Engineer: The target is a SWIM-type domain-containing protein from Paragonimus, possibly a single domain of it.

Target sequence: MTCIVVPRRLTEHLRNKFSSQSSRNTISDELLLLIHDIFGDLSLHALNFFEFGSLVLERSTSGRCLYRLESQSGCLHYCSYHTHYCPCLPRNVNHVANLSESYQIWCEHLLAIMLIKSCGHSNEVAVSDEKLSHSLELMYSCPTEKIHSV

Starting minibinder sequence: GREEIEEYIRRLEEAIEMNKESLPFSKRSYAQWMEEYNYYKAREGEPEGREEAQEALEVANFYKARQQQLREKIPRLKRKLREAREELRRV

Co-folded model of the target and the binder:
Amino acid sequence: MTCIVVPRRLTEHLRNKFSSQSSRNTISDELLLLIHDIFGDLSLHALNFFEFGSLVLERSTSGRCLYRLESQSGCLHYCSYHTHYCPCLPRNVNHVANLSESYQIWCEHLLAIMLIKSCGHSNEVAVSDEKLSHSLELMYSCPTEKIHSV
Amino acid sequence: GREEIEEYIRRLEEAIEMNKESLPFSKRSYAQWMEEYNYYKAREGEPEGREEAQEALEVANFYKARQQQLREKIPRLKRKLREAREELRRV
């Protein structure tokens, strides 16, 4: 299981808890329990990106941006956080129009980005418009969410 | 080998403890969100009352489903732990 459906109201509640935390560089034990209570095992995978992987924001001269995530094994994923998109999400998420707007589908990559943003430690790198266009092509051509029935 | 099985056992023990701690937290969270739901349900005629009640109920239902998931997961993890401990004895 690589994705979880979460009420938007609940992720807003979590973000409010982060903003009230006194230390921006750490996640309190209470907050870790809340994150695990909401996301289960997905939270462990997302936290693993903090410790063993890398996460950077690519920003082009035209102002477009994408998050690049590299796992410890070197596997790259590109995510559009502002549109809540990752190749890991089921292909039918855009076709499941009856999923209420009050819910979101989360993968480990989107969760990792949310955690990095909440802790105030996102790295940004400048890239050319050509490089960003290539990153977008890689993002949309990634097959990692293809297997539904196996 | 032996060391790999011992590490797997440690991870299972940690997972069991974390999920056991999550269950009472999920029960309290459910109760808290149901209280919020009941508050706004009684105020459906007010601005935002209907929307706030619906949002609170969605979160409460999430935690109710989470409790069921945890009640099912903890016994599964305990079975895996027993099996791993038996495998360790054979090594």
């Amino acid at each position: 299981m690589t994705c979880i459906v979460v009420p938007r109201r609940l992720t807003e509640h979590l973000r409010n808890k982060f903003s009230s935390q006194s230390s921006r560089n750490t996640i309190s034990d209470e907050l870790l329990l809340l994150i695990h209570d909401i996301f289960g095992d997905l939270s462990l995978h997302a936290l693993n990106f903090f410790e063993f992987g890398s996460l950077v924001l690519e920003r082009s001269t035209s102002g477009r941006c994408l998050y690049r995530l590299e796992s410890q094994s070197g596997c790259l994923h590109y995510c559009s956080y502002h549109t809540h998109y990752c190749p890991c999400l089921p292909r039918n998420v855009n076709h499941v129009a009856n999923l209420s707007e009050s819910y979101q589908i989360w993968c480990e990559h989107l969760l990792a980005i949310m955690l990095i943003k909440s802790c105030g430690h996102s790295n940004e790198v400048a890239v050319s418009d050509e490089k960003l266009s290539h990153s977008l092509e890689l993002m949309y051509s990634c097959p990692t969410e293809k297997i539904h029935s196996v | 080998g032996r060391e790999e099985i011992e590490e797997y056992i440690r991870r299972l023990e940690e997972a069991i403890e974390m999920n056991k701690e999550s269950l009472p937290f999920s029960k309290r969270s459910y109760a808290q969100w149901m209280e919020e739901y009941n508050y706004y349900k009684a105020r459906e005629g007010e601005p935002e009352g209907r929307e706030e009640a619906q949002e609170a109920l969605e979160v409460a239902n999430f935690y109710k489903a989470r409790q069921q998931q945890l009640r099912e997961k903890i016994p599964r993890l305990k079975r895996k732990l027993r099996e791993a401990r038996e495998e360790l004895r054979r090594v």

All structures and binding effects here are computed, not measured.

What do F25L in the binder's first helix and Y63F in its second do together?

Analyst: They give a predicted gain, and this design becomes the current lead. F25 lay against the target's L33, L34 and D37, whereas the smaller leucine keeps only L33. F63 touches target L10 and D37 as the tyrosine did, so the hydroxyl appears dispensable. The contacts don't explain the gain, and neither mutation can take the credit alone.

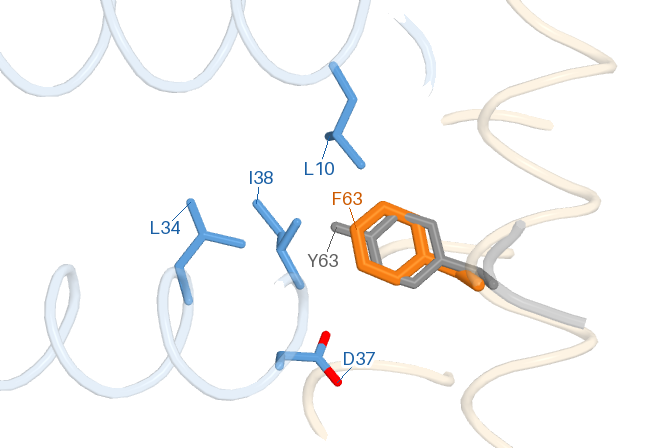
Y63F beside target L10, L34, D37 and I38, with the old side chain gray, the new one orange and target residues blue. In every panel, a dashed line is a polar contact in that particular model; a bond that most other predictions lack is treated as absent in the text.

Engineer: What about adding S26V in the first helix, with E52K and E55Q in the second?

Analyst: The predicted effect is positive, so all three carry forward. In the lead, S26 only grazed target D37; valine rests against it, and the binder's S22 gains a hydrogen bond to the same aspartate. Q55 lies along target R9, as the glutamate did, while position 52 goes from brushing R9 to having no lasting partner. A closer fit around D37 may be responsible, but the mutations aren't separated.

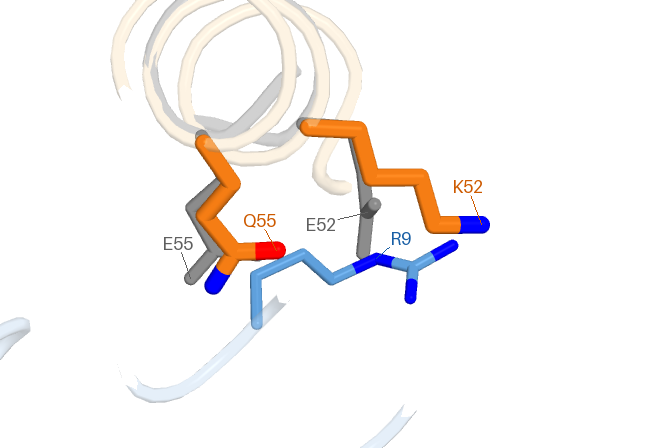
E55Q and E52K near target R9.

Engineer: How does L25K with F62Y compare?

Analyst: Predicted binding is about the same, and the lead stands. Lysine trades contact with target L33 for a salt bridge to D37. F62, on the second helix, sat in a hydrophobic patch of target I4, V6, P7, L10 and I38; tyrosine loses I4 but hydrogen-bonds to the I38 backbone. The binder's R66 also picks up the backbone of target H36. Gains and losses may cancel, since new polar bonds must repay the cost of shedding water.

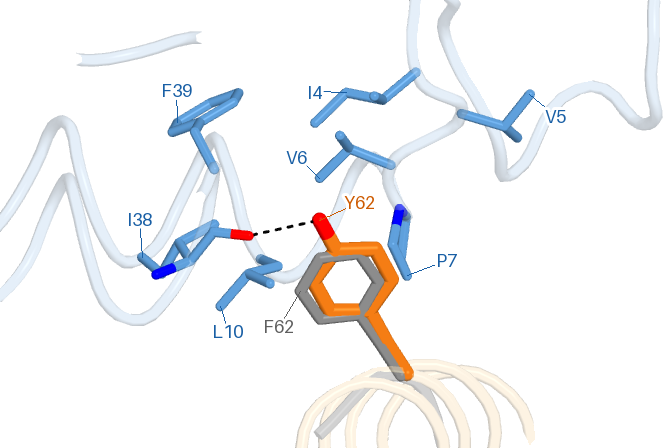
F62Y among target I4, V5, V6, P7, L10, I38 and F39.

Engineer: And W33F in the first helix, together with F62I?

Analyst: That brings a large predicted loss, and the binder shifts on the target. F33 still meets target R9 and H13, as the tryptophan did, but I62 retains only P7 from the hydrophobic patch. Binder Q55 leaves R9, and other contacts rearrange, with binder M18 reaching target L33 and binder L25 reaching E30. I suspect the missing ring at 62, though this pair cannot establish that.

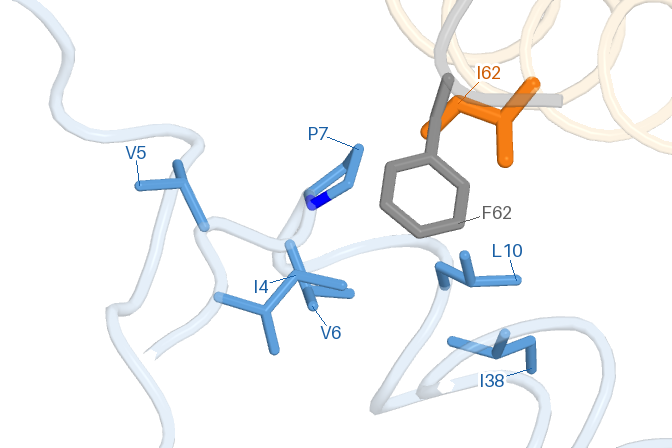
F62I with target I4, V5, V6, P7, L10 and I38.

Engineer: What happens with F62M and R66H, both on the second helix?

Analyst: The design is a far poorer predicted binder, with no reliable placement on the target, so its new contacts are unknown. It replaces both the ring in the hydrophobic patch and the arginine that hydrogen-bonds to the backbone of target D37. Either change could be to blame.

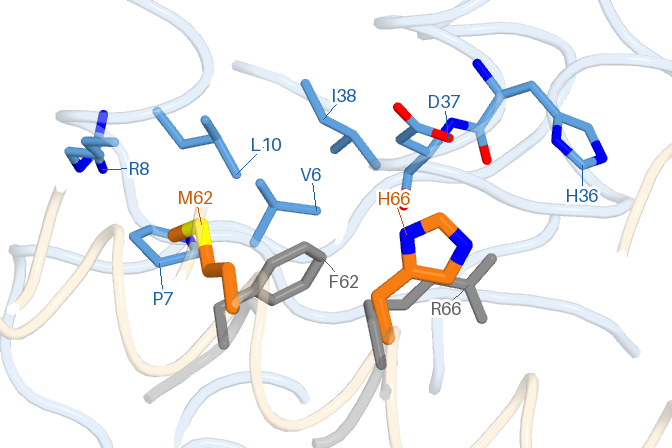
F62M and R66H, overlaid on the earlier pose, near target V6, P7, R8, L10, H36, D37 and I38.

Engineer: Then R66H on its own?

Analyst: It is predicted to impair binding severely, again leaving the pose uncertain. Arginine is long and positively charged, well suited to reaching a backbone carbonyl such as that of target D37. Histidine is shorter and mostly neutral, and probably can't stand in. This mutation could account for the previous loss without any contribution from methionine.

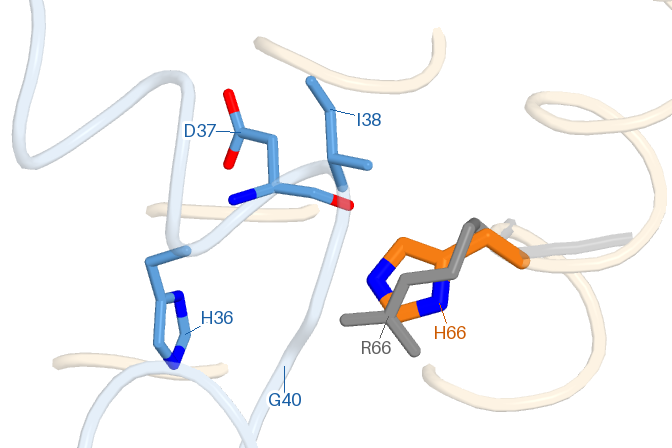
R66H, overlaid on the earlier pose, beside target H36, D37, I38 and G40.

Engineer: What does W33Q do?

Analyst: The predicted effect is strongly negative, and no convincing complex emerges. Tryptophan offers target R9 and H13 a broad aromatic face, a good partner for their flat side-chain groups. Glutamine is narrower and polar, so it likely cannot supply that surface.

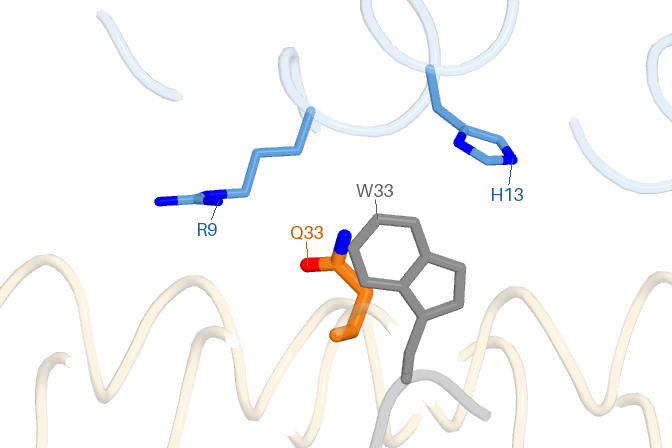
W33Q next to target R9 and H13.

Engineer: How about S22E, in the first helix?

Analyst: This design is far inferior by the score, and its position on the target is unresolved. The serine donates a hydrogen bond to target D37. Glutamate cannot normally do so, and it would bring a bulkier, negative group close to that aspartate, making repulsion or crowding a plausible cause.

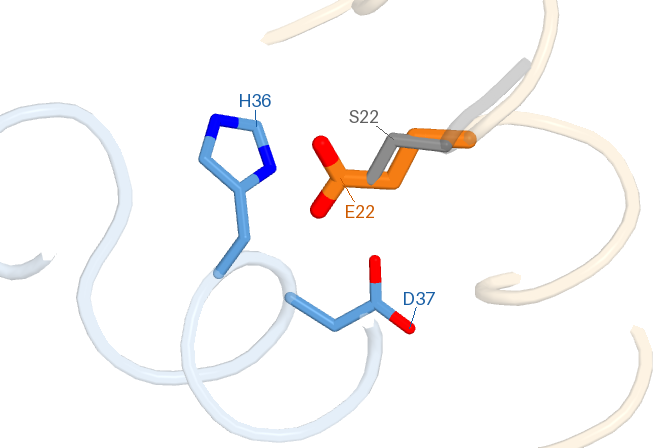
S22E, overlaid on the earlier pose, by target H36 and D37.

Engineer: Take Q55Y, E58H and R66K together, all on the second helix.

Analyst: The result is a large predicted loss, without a trustworthy binding geometry. In the lead, Q55 lies along target R9, E58 hydrogen-bonds to target S102 and touches Y103, and R66 holds the D37 backbone. Lysine preserves the charge at 66 but lacks arginine's forked hydrogen-bonding group. That may matter, although the damage can't be assigned to one mutation.

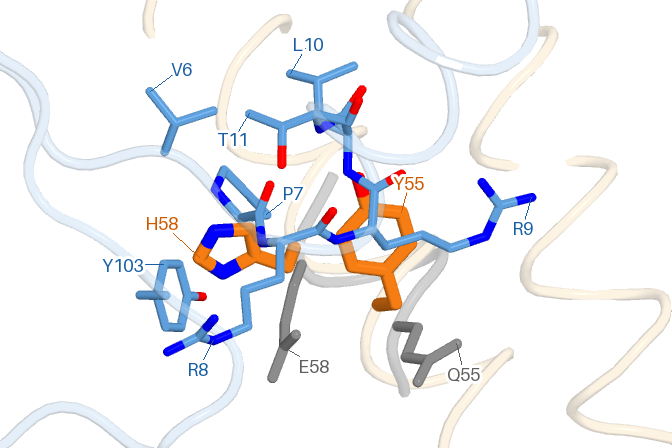
E58H and Q55Y, overlaid on the earlier pose, near target V6, P7, R8, R9, L10, T11 and Y103.

Engineer: Further along that helix, what about K73F?

Analyst: Predicted binding is greatly impaired. The lysine forms a salt bridge with target D41, while phenylalanine finds no persistent contact with the target. An uncharged ring has little to offer a carboxylate, so the charge pair appears important.

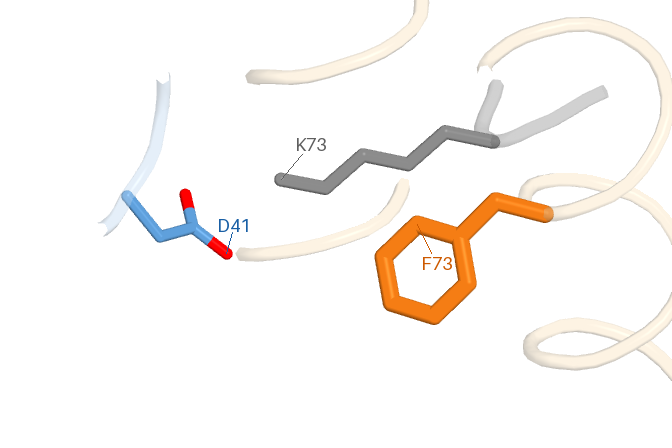
K73F and target D41.

Engineer: How do V59F and F63L fare as a pair?

Analyst: They make a much poorer predicted binder, which cannot be placed with confidence. V59 nestles against target P7, R9 and L10, and F63 in the lead covers L10, D37 and I38. A ring at 59 might crowd the site, while leucine at 63 might leave a gap, but neither is examined alone.

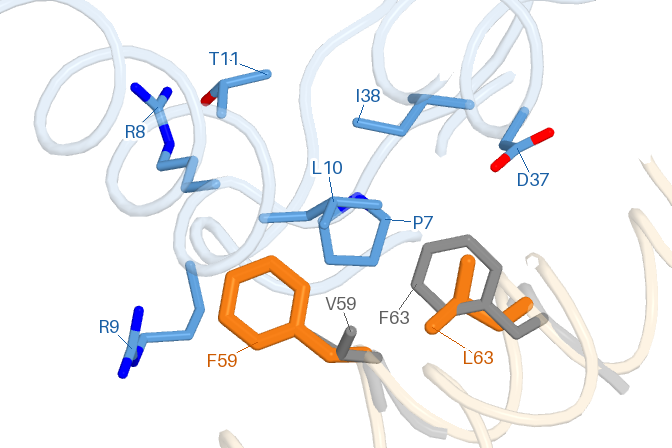
V59F and F63L, overlaid on the earlier pose, among target P7, R8, R9, L10, T11, D37 and I38.

Engineer: What about M18F and E36Q in the first helix, plus R66F?

Analyst: The predicted effect is heavily negative, with no dependable pose. The binder's M18 leaned on target H36, its E36 formed a salt bridge with target R9, and its R66 bonded to the D37 backbone. Glutamine removes the charge pair, and phenylalanine at 66 cannot make that hydrogen bond. Given R66H, losing arginine could suffice, so we learn little about the other positions.

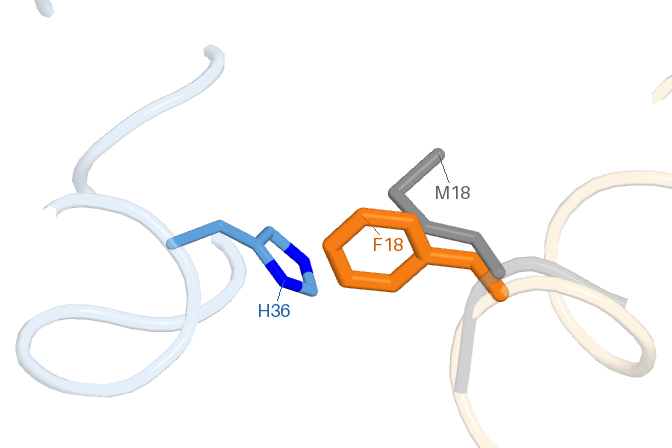
M18F, overlaid on the earlier pose, beside target H36.

Engineer: And F62I by itself?

Analyst: It causes a large predicted loss, and the binding mode becomes uncertain. Isoleucine is hydrophobic too, but it is shorter and branches near the backbone, so it probably can't span the patch from target I4 to I38. The earlier loss alongside W33F therefore needs no second culprit. Tyrosine, tolerated in combination with L25K, kept the ring.

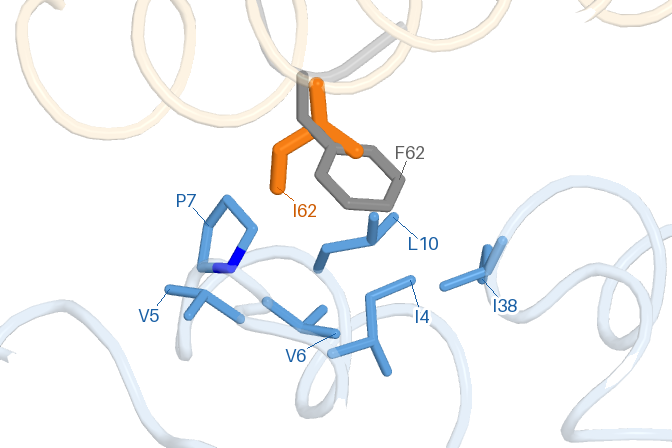
F62I, overlaid on the earlier pose, with target I4, V5, V6, P7, L10 and I38.

Engineer: Back on the first helix, what does L25W do?

Analyst: It is far inferior by the score. Tryptophan touches target L33 just as leucine does, and the binder's S22 even gains a hydrogen bond to target H36. The contacts don't account for the loss.

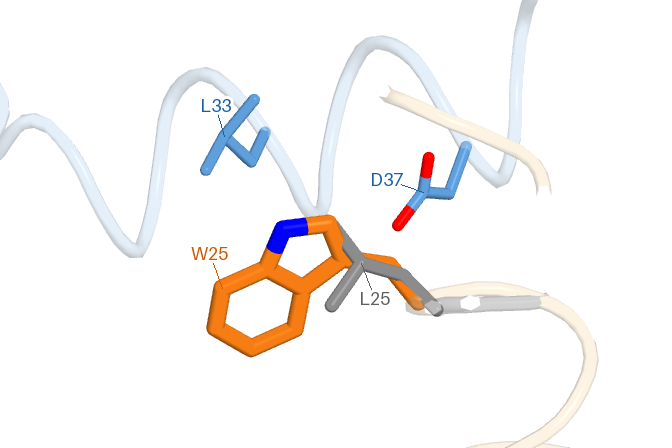
L25W near target L33 and D37.

Engineer: And L25R at the same position?

Analyst: That is predicted to improve binding, and it becomes the current lead. Arginine keeps leucine's contact with target L33 and adds contact and a salt bridge with D37. Its long stem and charged tip seem to suit a spot where a hydrophobic residue neighbors an acidic one. Lysine, in the design with F62Y, made the bridge but gave up L33.

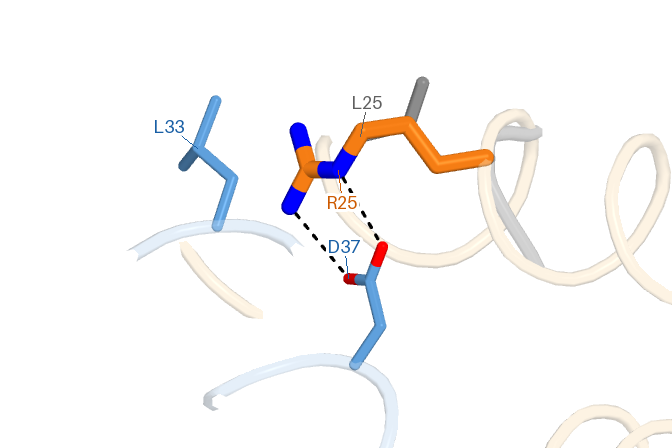
L25R near target L33 and D37.

Engineer: From there, what is the effect of Q55W?

Analyst: The predicted effect is neutral, so glutamine stays. Tryptophan lies against target R9 as glutamine does and finds no new partner. Position 55 evidently has room for a large ring, which suggests that tyrosine there was not the main problem in the design with E58H and R66K.

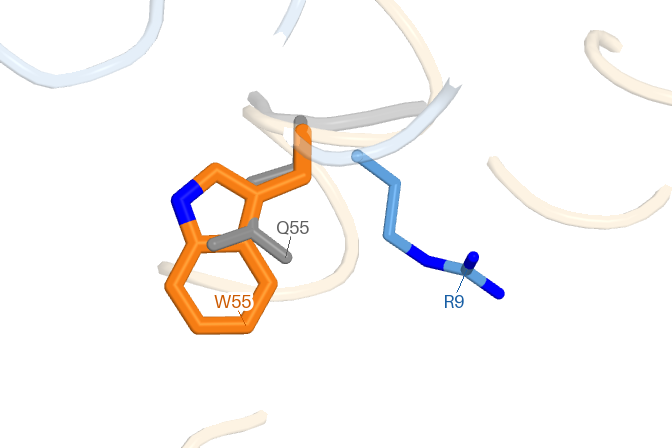
Q55W beside target R9.

Engineer: What about V26Q with R66Y?

Analyst: Together they give a predicted loss, and neither is kept. Q26 retains valine's contact with target D37 and adds a hydrogen bond to its backbone. Y66 gives up arginine's bond to that backbone, instead touching D37 and I38 and bonding to the backbone of G40 in a target loop. These substitutes may not make up for arginine, though Q26 could share the blame.

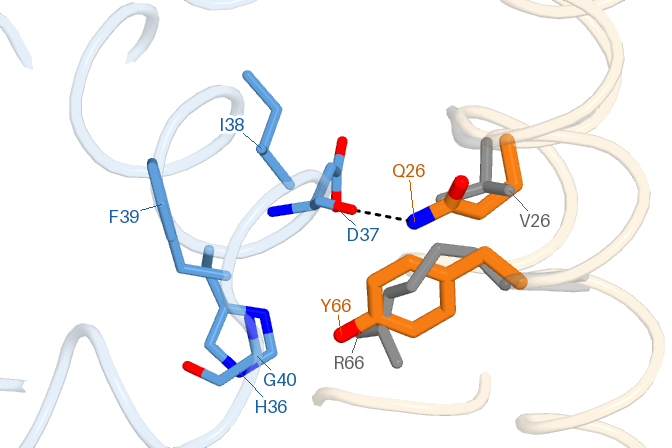
R66Y and V26Q with target H36, D37, I38, F39 and G40.

Engineer: Which design comes out best overall?

Analyst: The one that gained R25. It differs from the start by F25R, S26V, E52K, E55Q and Y63F, and is a far better predicted binder, with a confidently modelled interface.

Final sequence: GREEIEEYIRRLEEAIEMNKESLPRVKRSYAQWMEEYNYYKAREGEPEGREKAQQALEVANFFKARQQQLREKIPRLKRKLREAREELRRV

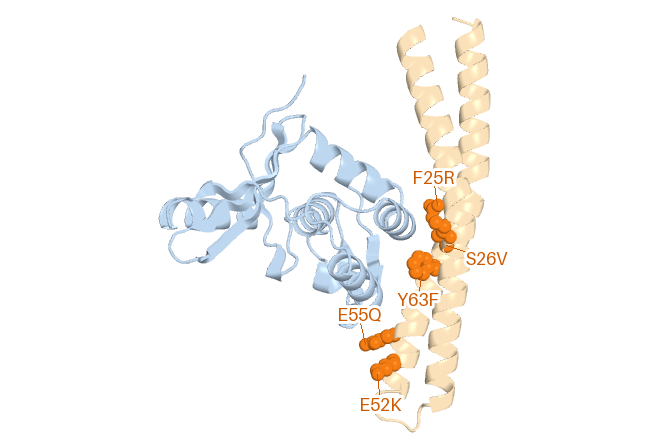
The final complex, with the target pale blue, the binder pale orange and side chains that differ from the start as orange spheres.

Engineer: So what does this target want from a binder?

Analyst: The predictions favor an aromatic center with well-matched polar partners around it. Binder F62 spans the target's hydrophobic patch of I4, V6, P7, L10 and I38, flanked by V59 and F63, while W33 covers target R9 and H13.

Around target D37, they favor hydrogen-bond donors and positive charge: a small serine at binder position 22, arginine at 25 reaching both L33 and D37, and arginine at 66 for the backbone, with V26 alongside. Target D41 calls for a positive partner such as K73. Binder M18, E36 and E58 also make contacts, but their individual worth is unsettled. Position 55 accepts glutamine or tryptophan.

The predictions argue against losing the ring at 33 or 62, putting an acid at 22 or tryptophan at 25, and removing the charge at 73. Every design that replaces R66 is a poorer predicted binder, even one that forms new hydrogen bonds.